Q: How can a nanobody grip a site where an exposed strand edge needs hydrogen-bond partners, a neighbouring nonpolar patch needs cover, and charged side chains line the rim? The target is a bacterial 14.7 kDa ribonuclease H-like protein.

Target sequence: MTLTIHIDGAARGNPGPAAFAAVFLQDGQLLLEEKQFVGKTTNNVAEYLALLHALRRAAQMGARRLHIFSDSELLVRQMTGVYQVRDPKLRQLYEQAQELVRQFEEVRLTHVPRKQNRQADKLCNQALDEAERLGLTDHHPS

Starting nanobody: QVQLQESGGGLVQPGGSLRLSCAASGTDRPLDVPGWYRQAPGKERELVASIKGERLFLYAESVEGRFTISRDNVKNTLYLQMNSLKPEDTAMYYCRDFESGSWGQGTQVTVSS

Predicted complex (target, then binder):
Amino acid sequence: MTLTIHIDGAARGNPGPAAFAAVFLQDGQLLLEEKQFVGKTTNNVAEYLALLHALRRAAQMGARRLHIFSDSELLVRQMTGVYQVRDPKLRQLYEQAQELVRQFEEVRLTHVPRKQNRQADKLCNQALDEAERLGLTDHHPS
Amino acid sequence: QVQLQESGGGLVQPGGSLRLSCAASGTDRPLDVPGWYRQAPGKERELVASIKGERLFLYAESVEGRFTISRDNVKNTLYLQMNSLKPEDTAMYYCRDFESGSWGQGTQVTVSS
């Protein structure tokens, strides 16, 4: 089973209220859309949380091969070893993602412009708007 | 010291295919993060494809679905299968081992009518 997954993470402020989204497809057919508010964090952390969620969910769905699209160049380059991961918080998430990748036969990461990641971006904004409407984005102590 | 040697470049018509090879020497272990870069005249060198370990692949959007990176750890050789070639793919192609920072000397790919 091969899944195509579009992921996005977003924060309103850096740090600020943040969310991630993942859109799962098989053979061009939409299977699942997920979004989640994650509290206060940075854009880069939200992008890694999106990746971790996508990897965990794909494993639960029994996928063996993944094609993941992200508009985060930093995420894609860090995961593939082109950039070092110096931030300790990102390094912890990076290491978790690397371990999850071992569960699959193949994982492809493709960096795309934001224009080609519109549905995941839309879902992120929906999660943030919903969190605001529910009062979850009020001041949160770190 | 890791040494990298590319081969397989050449002149090809649009829509054609080429397979690039990169032989690694100077190490007795498989490369952890090898990749292919390219540089067109007057442009910056750009990452085309890479593989981390045996299962984590990166492709530039511009080559997605057309290029396939692969490796043979017994021969310590990295490959780039290039299909559906376009004039925009014309460049000097370089192999890199990110762990050591080594570059190959490059192999020219020219896609022309």

A: Everything here, structures and outcomes alike, is predicted by computer and untested by experiment. Numbering runs sequentially along each chain and follows no antibody scheme.

The binder relies mostly on CDR2. The backbones of R55, F57 and Y59 pair with the target strand at V107 and L109, while binder L56 and L58 cover the adjoining helical surface. Binder V33, L47 and F98 meet the target loop at G81 and V82, and framework E64 forms a salt bridge with target R108. This design is the reference until a candidate improves on it.

Q: If we swap in L56I, does the binder hold the target any differently?

A: Yes, its predicted hold is far weaker. In CDR2, leucine nestles among target M79, V101, V107 and L109, whereas isoleucine reaches only T80 and V101. Binder K52 also loses target Q98. Branching next to the backbone probably gives the wrong shape for this patch.

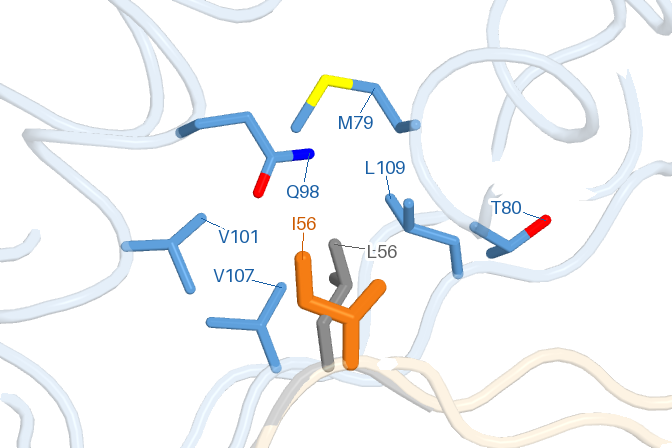
L56I, with the old side chain gray, the new one orange, and target residues including M79, V101, V107 and L109 blue. Only one of the repeated predictions is pictured each time, with dashes for its possible hydrogen bonds; a bond that most other predictions lack is treated as absent in the text.

Q: Might S50L be expected to bind more poorly?

A: Yes, poorer binding is expected. This CDR2 serine only grazes target T80, and leucine presses against it. Binder K52 gains hydrogen bonds, but V33 loses target G81 and R55 loses target V101, suggesting that the bulk shifts its neighbours.

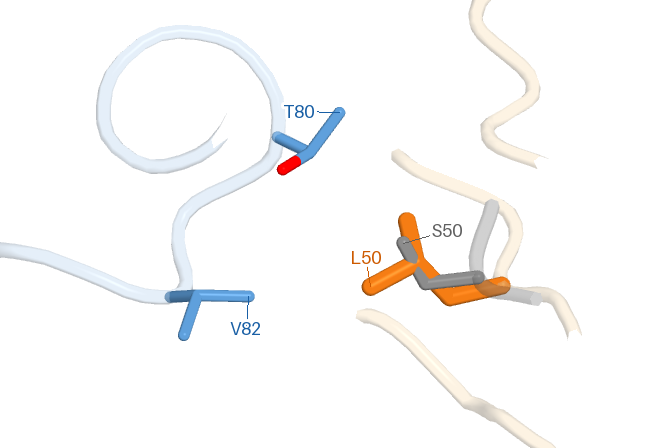
S50L beside target T80 and V82.

Q: Is the F98Q candidate predicted to be the better binder?

A: No, it is predicted to be comparable. The CDR3 phenylalanine rests on target V82, while glutamine hydrogen-bonds to that residue's backbone. One interaction seems to compensate for the other, and the reference stays.

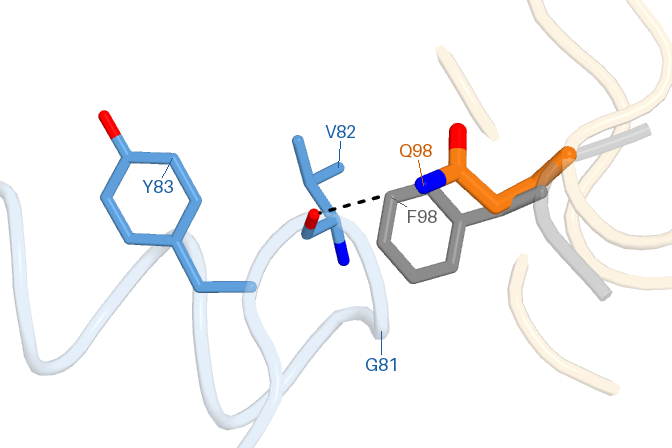
F98Q beside target G81, V82 and Y83.

Q: My colleague thinks E54N binds more poorly than the reference. Do you agree?

A: No, predicted binding is comparable. Neither side chain has a lasting target contact from this CDR2 position, which may be why removing the charge matters little. Binder L56 loses target V101 without evident cost.

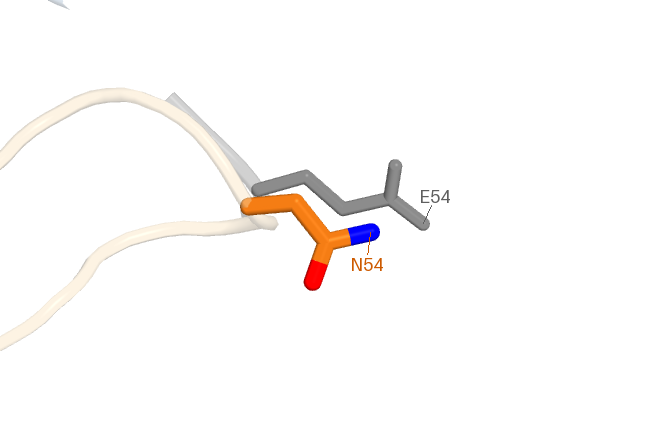
E54N, with no target residue close enough to be drawn.

Q: Assume K52L is introduced. Is binding predicted to drop?

A: Yes, it is predicted to drop sharply. The CDR2 lysine lies against target T80 and Q98. With leucine, the binder cannot be placed reliably, so its contacts are unknown. A shorter, branched, nonpolar chain may be ill suited to these polar neighbours.

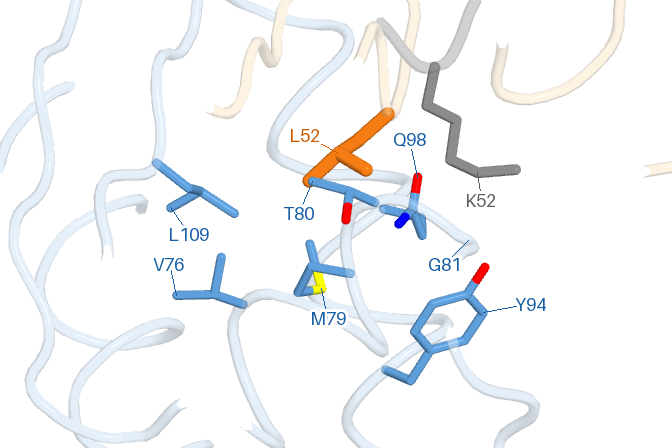
K52L laid onto the earlier design's pose, near target M79, T80, Y94 and Q98.

Q: Does R55S give the target a stronger partner than the reference?

A: No, a weaker one is predicted. The CDR2 arginine touches target V101 and hydrogen-bonds to the backbones of target R102 and F104. Serine retains only the main-chain pairing with target V107, apparently being too short for the rest.

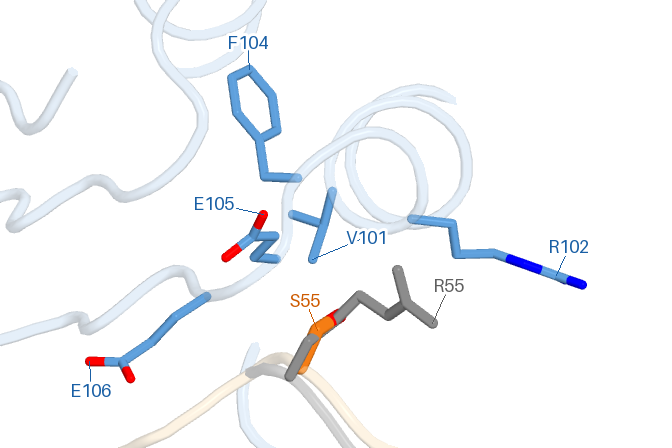
R55S beside target V101, R102 and F104.

Q: Does swapping in L58K change the binder's hold?

A: Yes, the modelled hold is much weaker. Both CDR2 side chains contact target V76 and T80, but lysine probably pays to bring a charge onto this partly nonpolar surface. Binder K52 gains hydrogen bonds, yet V33, K52 and R55 lose their packing against target G81, Q98 and V101, respectively.

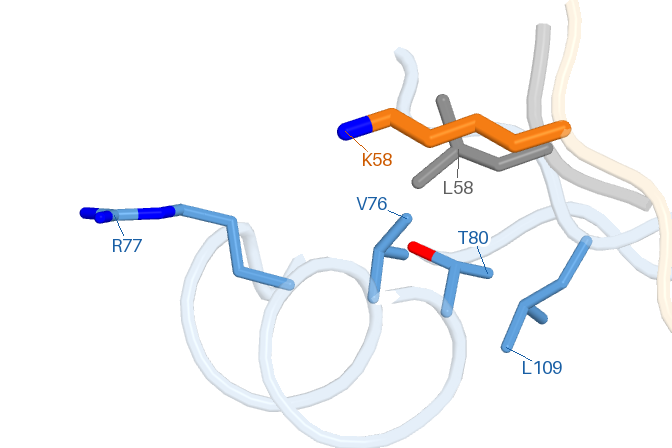
L58K beside target V76, R77, T80 and L109.

Q: Should we expect poorer binding from F98H?

A: No, it is expected to bind better, and this candidate becomes the reference. Histidine sits against target V82 just as phenylalanine does, so the contacts do not explain the gain. A smaller, more polar ring may suit the loop's exposed backbone.

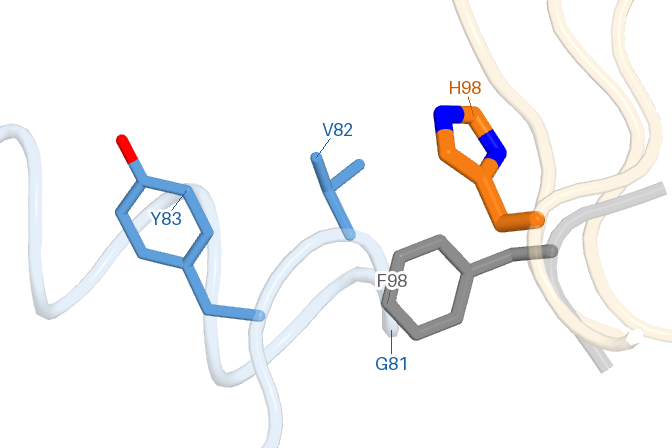
F98H beside target G81, V82 and Y83.

Q: With H98 carried forward, is R55I predicted to be the better binder?

A: No, the prediction is comparable. Isoleucine gives up the hydrogen bonds to target R102 and F104 but lies against V101, E106 and V107, keeping the main-chain pairing. Binder L56 loses target T80. The new packing, which serine lacks, plausibly offsets these losses.

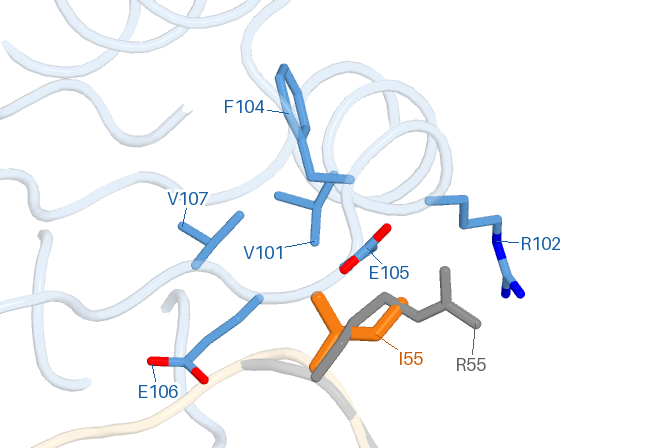
R55I beside target V101, R102, F104, E106 and V107.

Q: Is my colleague justified in thinking that V33S binds more poorly than the reference?

A: No, it is predicted to bind more strongly and becomes the new reference. In CDR1, valine leans on target G81, while serine just brushes T80, G81 and V82. Binder H98 now reaches G81, although R55, F57 and L58 lose contact with target V101, R108 and R77, respectively. Less bulk may let the histidine settle against the loop.

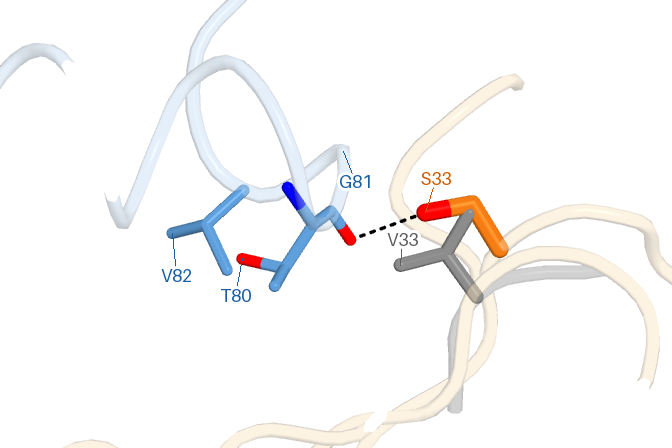
V33S beside target T80, G81 and V82.

Q: Suppose K52Q is added to the design carrying S33 and H98. Does predicted binding fall?

A: Yes, a fall is predicted. Glutamine keeps the contact with target T80 but misses target Q98. Since leucine also fares poorly, lysine's reach, its charge or both seem to matter.

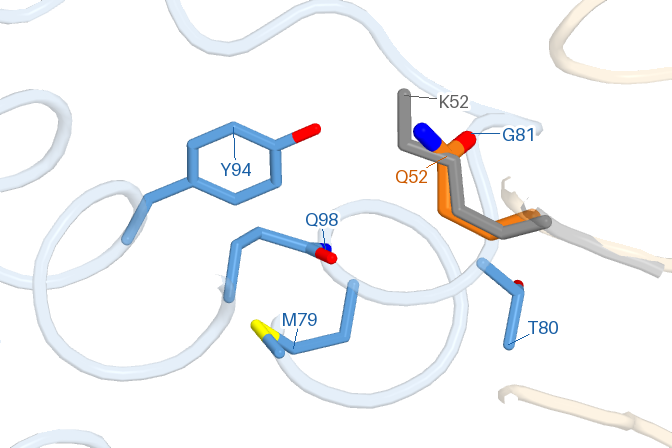
K52Q beside target T80, Y94 and Q98.

Q: Could you tell me whether R55Q makes a stronger partner than the reference?

A: It makes an equivalent one in the predictions. Here arginine lies along target R102 and E105 and hydrogen-bonds to the F104 backbone. Glutamine keeps the E105 contact and the pairing with target V107. As with isoleucine, some side-chain packing appears sufficient without a positive charge.

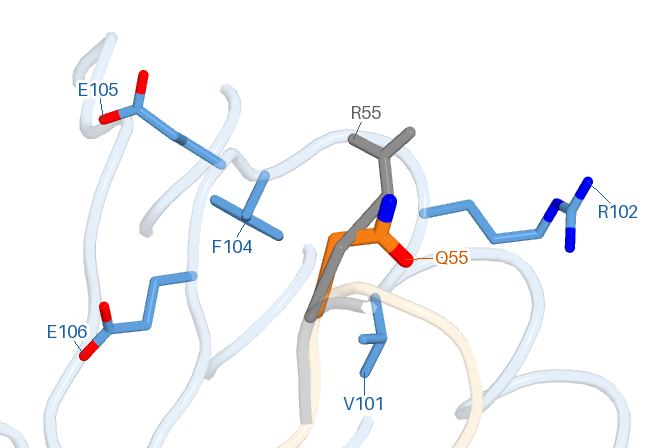
R55Q beside target R102, F104 and E105.

Q: With Y59R swapped in, does the binder hold on any differently?

A: Yes, it is predicted to lose much of its hold. The CDR2 tyrosine rests against target R108, and arginine puts another positive charge beside it. Repulsion is a likely cost, and added packing by binder R55, L56 and F57 does not rescue the candidate.

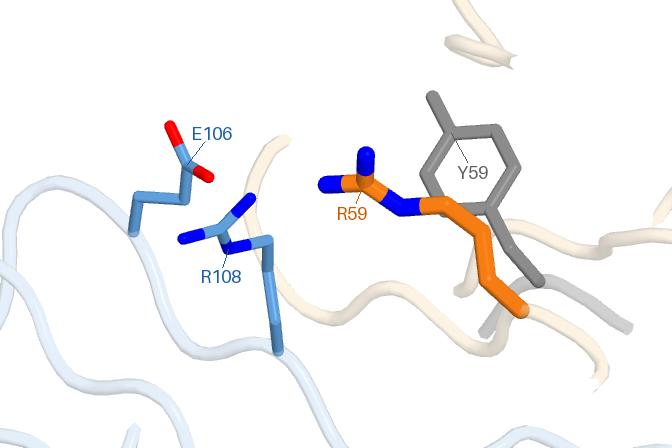
Y59R beside target E106 and R108.

Q: Might L58Q be expected to weaken binding?

A: No, similar binding is expected. Glutamine preserves the contacts with target V76 and T80 and adds a hydrogen bond to T80. A neutral polar group is thus tolerated, which suggests that charge is the trouble with lysine.

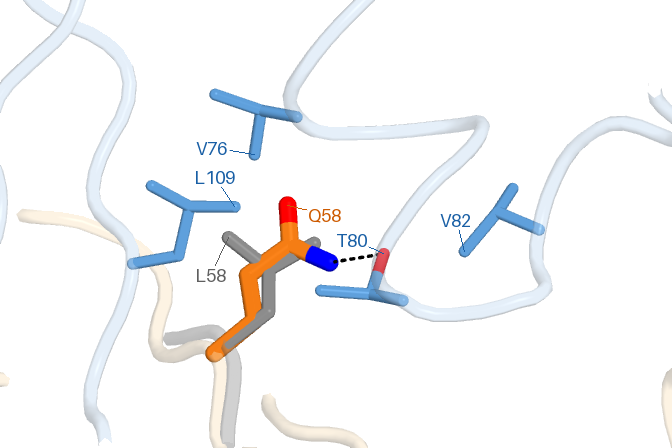
L58Q beside target V76, T80, V82 and L109.

Q: Does S50K come out as the better binder?

A: No, it is predicted to be worse. Serine skims target T80 and V82, whereas lysine lies across T80, G81 and V82 and hydrogen-bonds to the T80 backbone. Binder H98, however, loses G81. Like leucine here, lysine seems to gain contacts at its neighbours' expense.

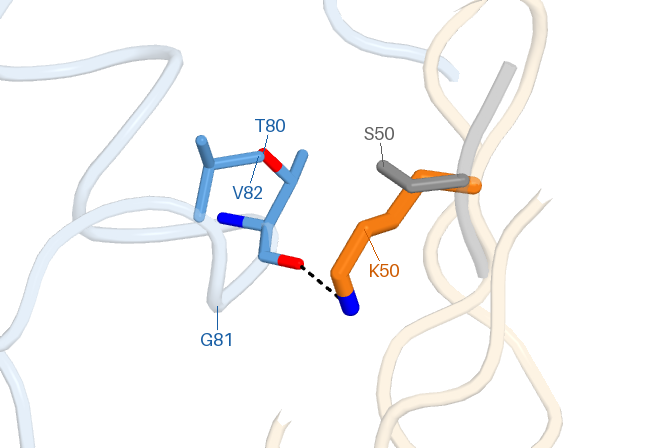
S50K beside target T80, G81 and V82.

Q: My colleague suspects S33A binds more poorly than the reference. What is your view?

A: Computed binding is comparable, so serine stays. Alanine sits against target G81, replacing serine's light touch along the loop. Small size therefore looks more important than the hydroxyl group.

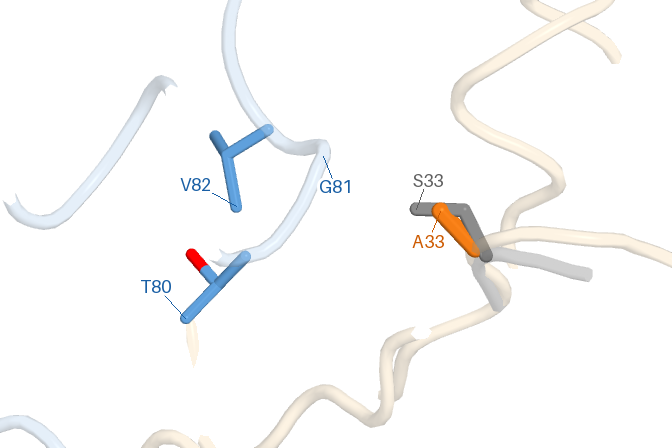
S33A beside target T80, G81 and V82.

Q: Assume the substitution is H98Y. Is binding predicted to drop?

A: Yes, the predicted drop is large. Tyrosine keeps histidine's contacts with target G81 and V82, adds Y83 and Q84, and hydrogen-bonds to the Q84 backbone. Binder S33 and F57 gain packing too. These contacts do not explain the loss, though the longer side chain may fit the loop awkwardly.

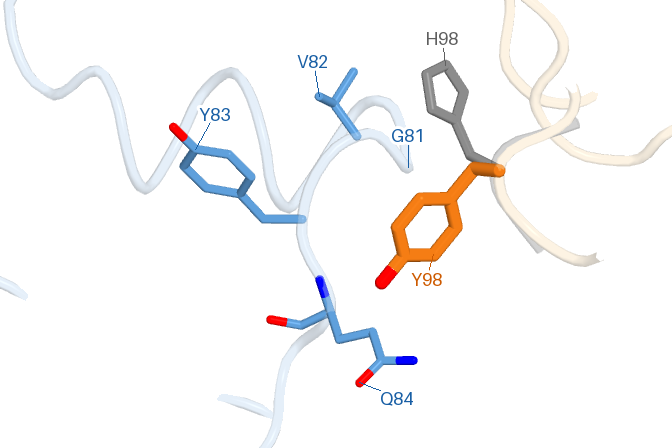
H98Y beside target G81, V82, Y83 and Q84.

Q: Would Y59W give the target a stronger partner than the reference?

A: No, a far weaker one is predicted. Tryptophan meets target R108 as tyrosine does, and binder F57 gains contact with it too, so the contacts leave the cause unclear. With arginine also faring badly, tyrosine's particular size and shape may matter.

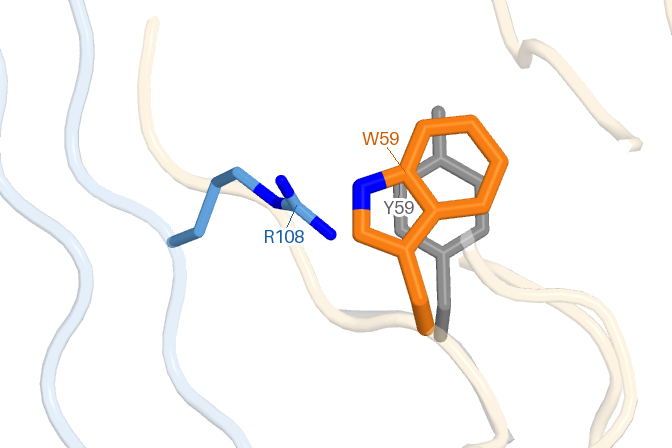
Y59W beside target R108.

Q: Which design is best overall?

A: The one carrying F98H and V33S, which is predicted to bind far better than the start and has a confidently modelled interface.

Final sequence: QVQLQESGGGLVQPGGSLRLSCAASGTDRPLDSPGWYRQAPGKERELVASIKGERLFLYAESVEGRFTISRDNVKNTLYLQMNSLKPEDTAMYYCRDHESGSWGQGTQVTVSS

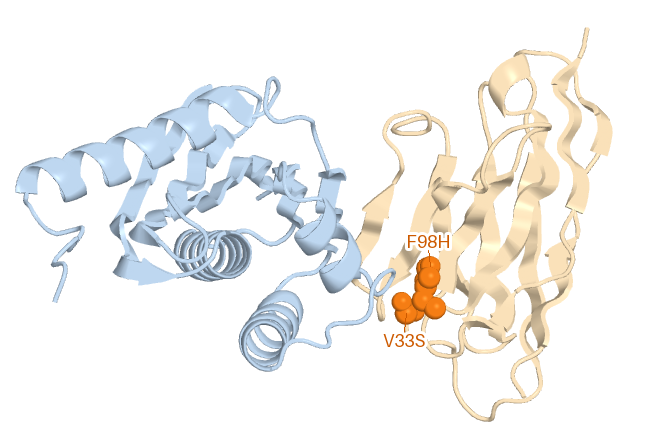
The whole final complex, with the target pale blue, the binder pale orange, and the V33S and F98H side chains as orange spheres.

Q: What does this target want from a binder?

A: The predictions favor a CDR2 that pairs with target V107 and L109 through the backbone at binder positions 55 and 57. Around that pairing, they favor leucine at 56 for the nonpolar patch, lysine at 52 reaching target T80 and Q98, and tyrosine at 59 against target R108, which also forms a salt bridge with binder E64. Binder position 55 accepts arginine, isoleucine or glutamine, and 58 accepts leucine or glutamine. At the target's G81 and V82 loop, the preference is for histidine at binder 98, with serine or alanine at 33 and serine at 50.

They disfavor isoleucine at 56, leucine or glutamine at 52, serine at 55, positive charge at 58 or 59, bulk at 50, tryptophan at 59 and tyrosine at 98. Several candidates gain contacts while losing predicted affinity, so fit appears to matter more here than added contact.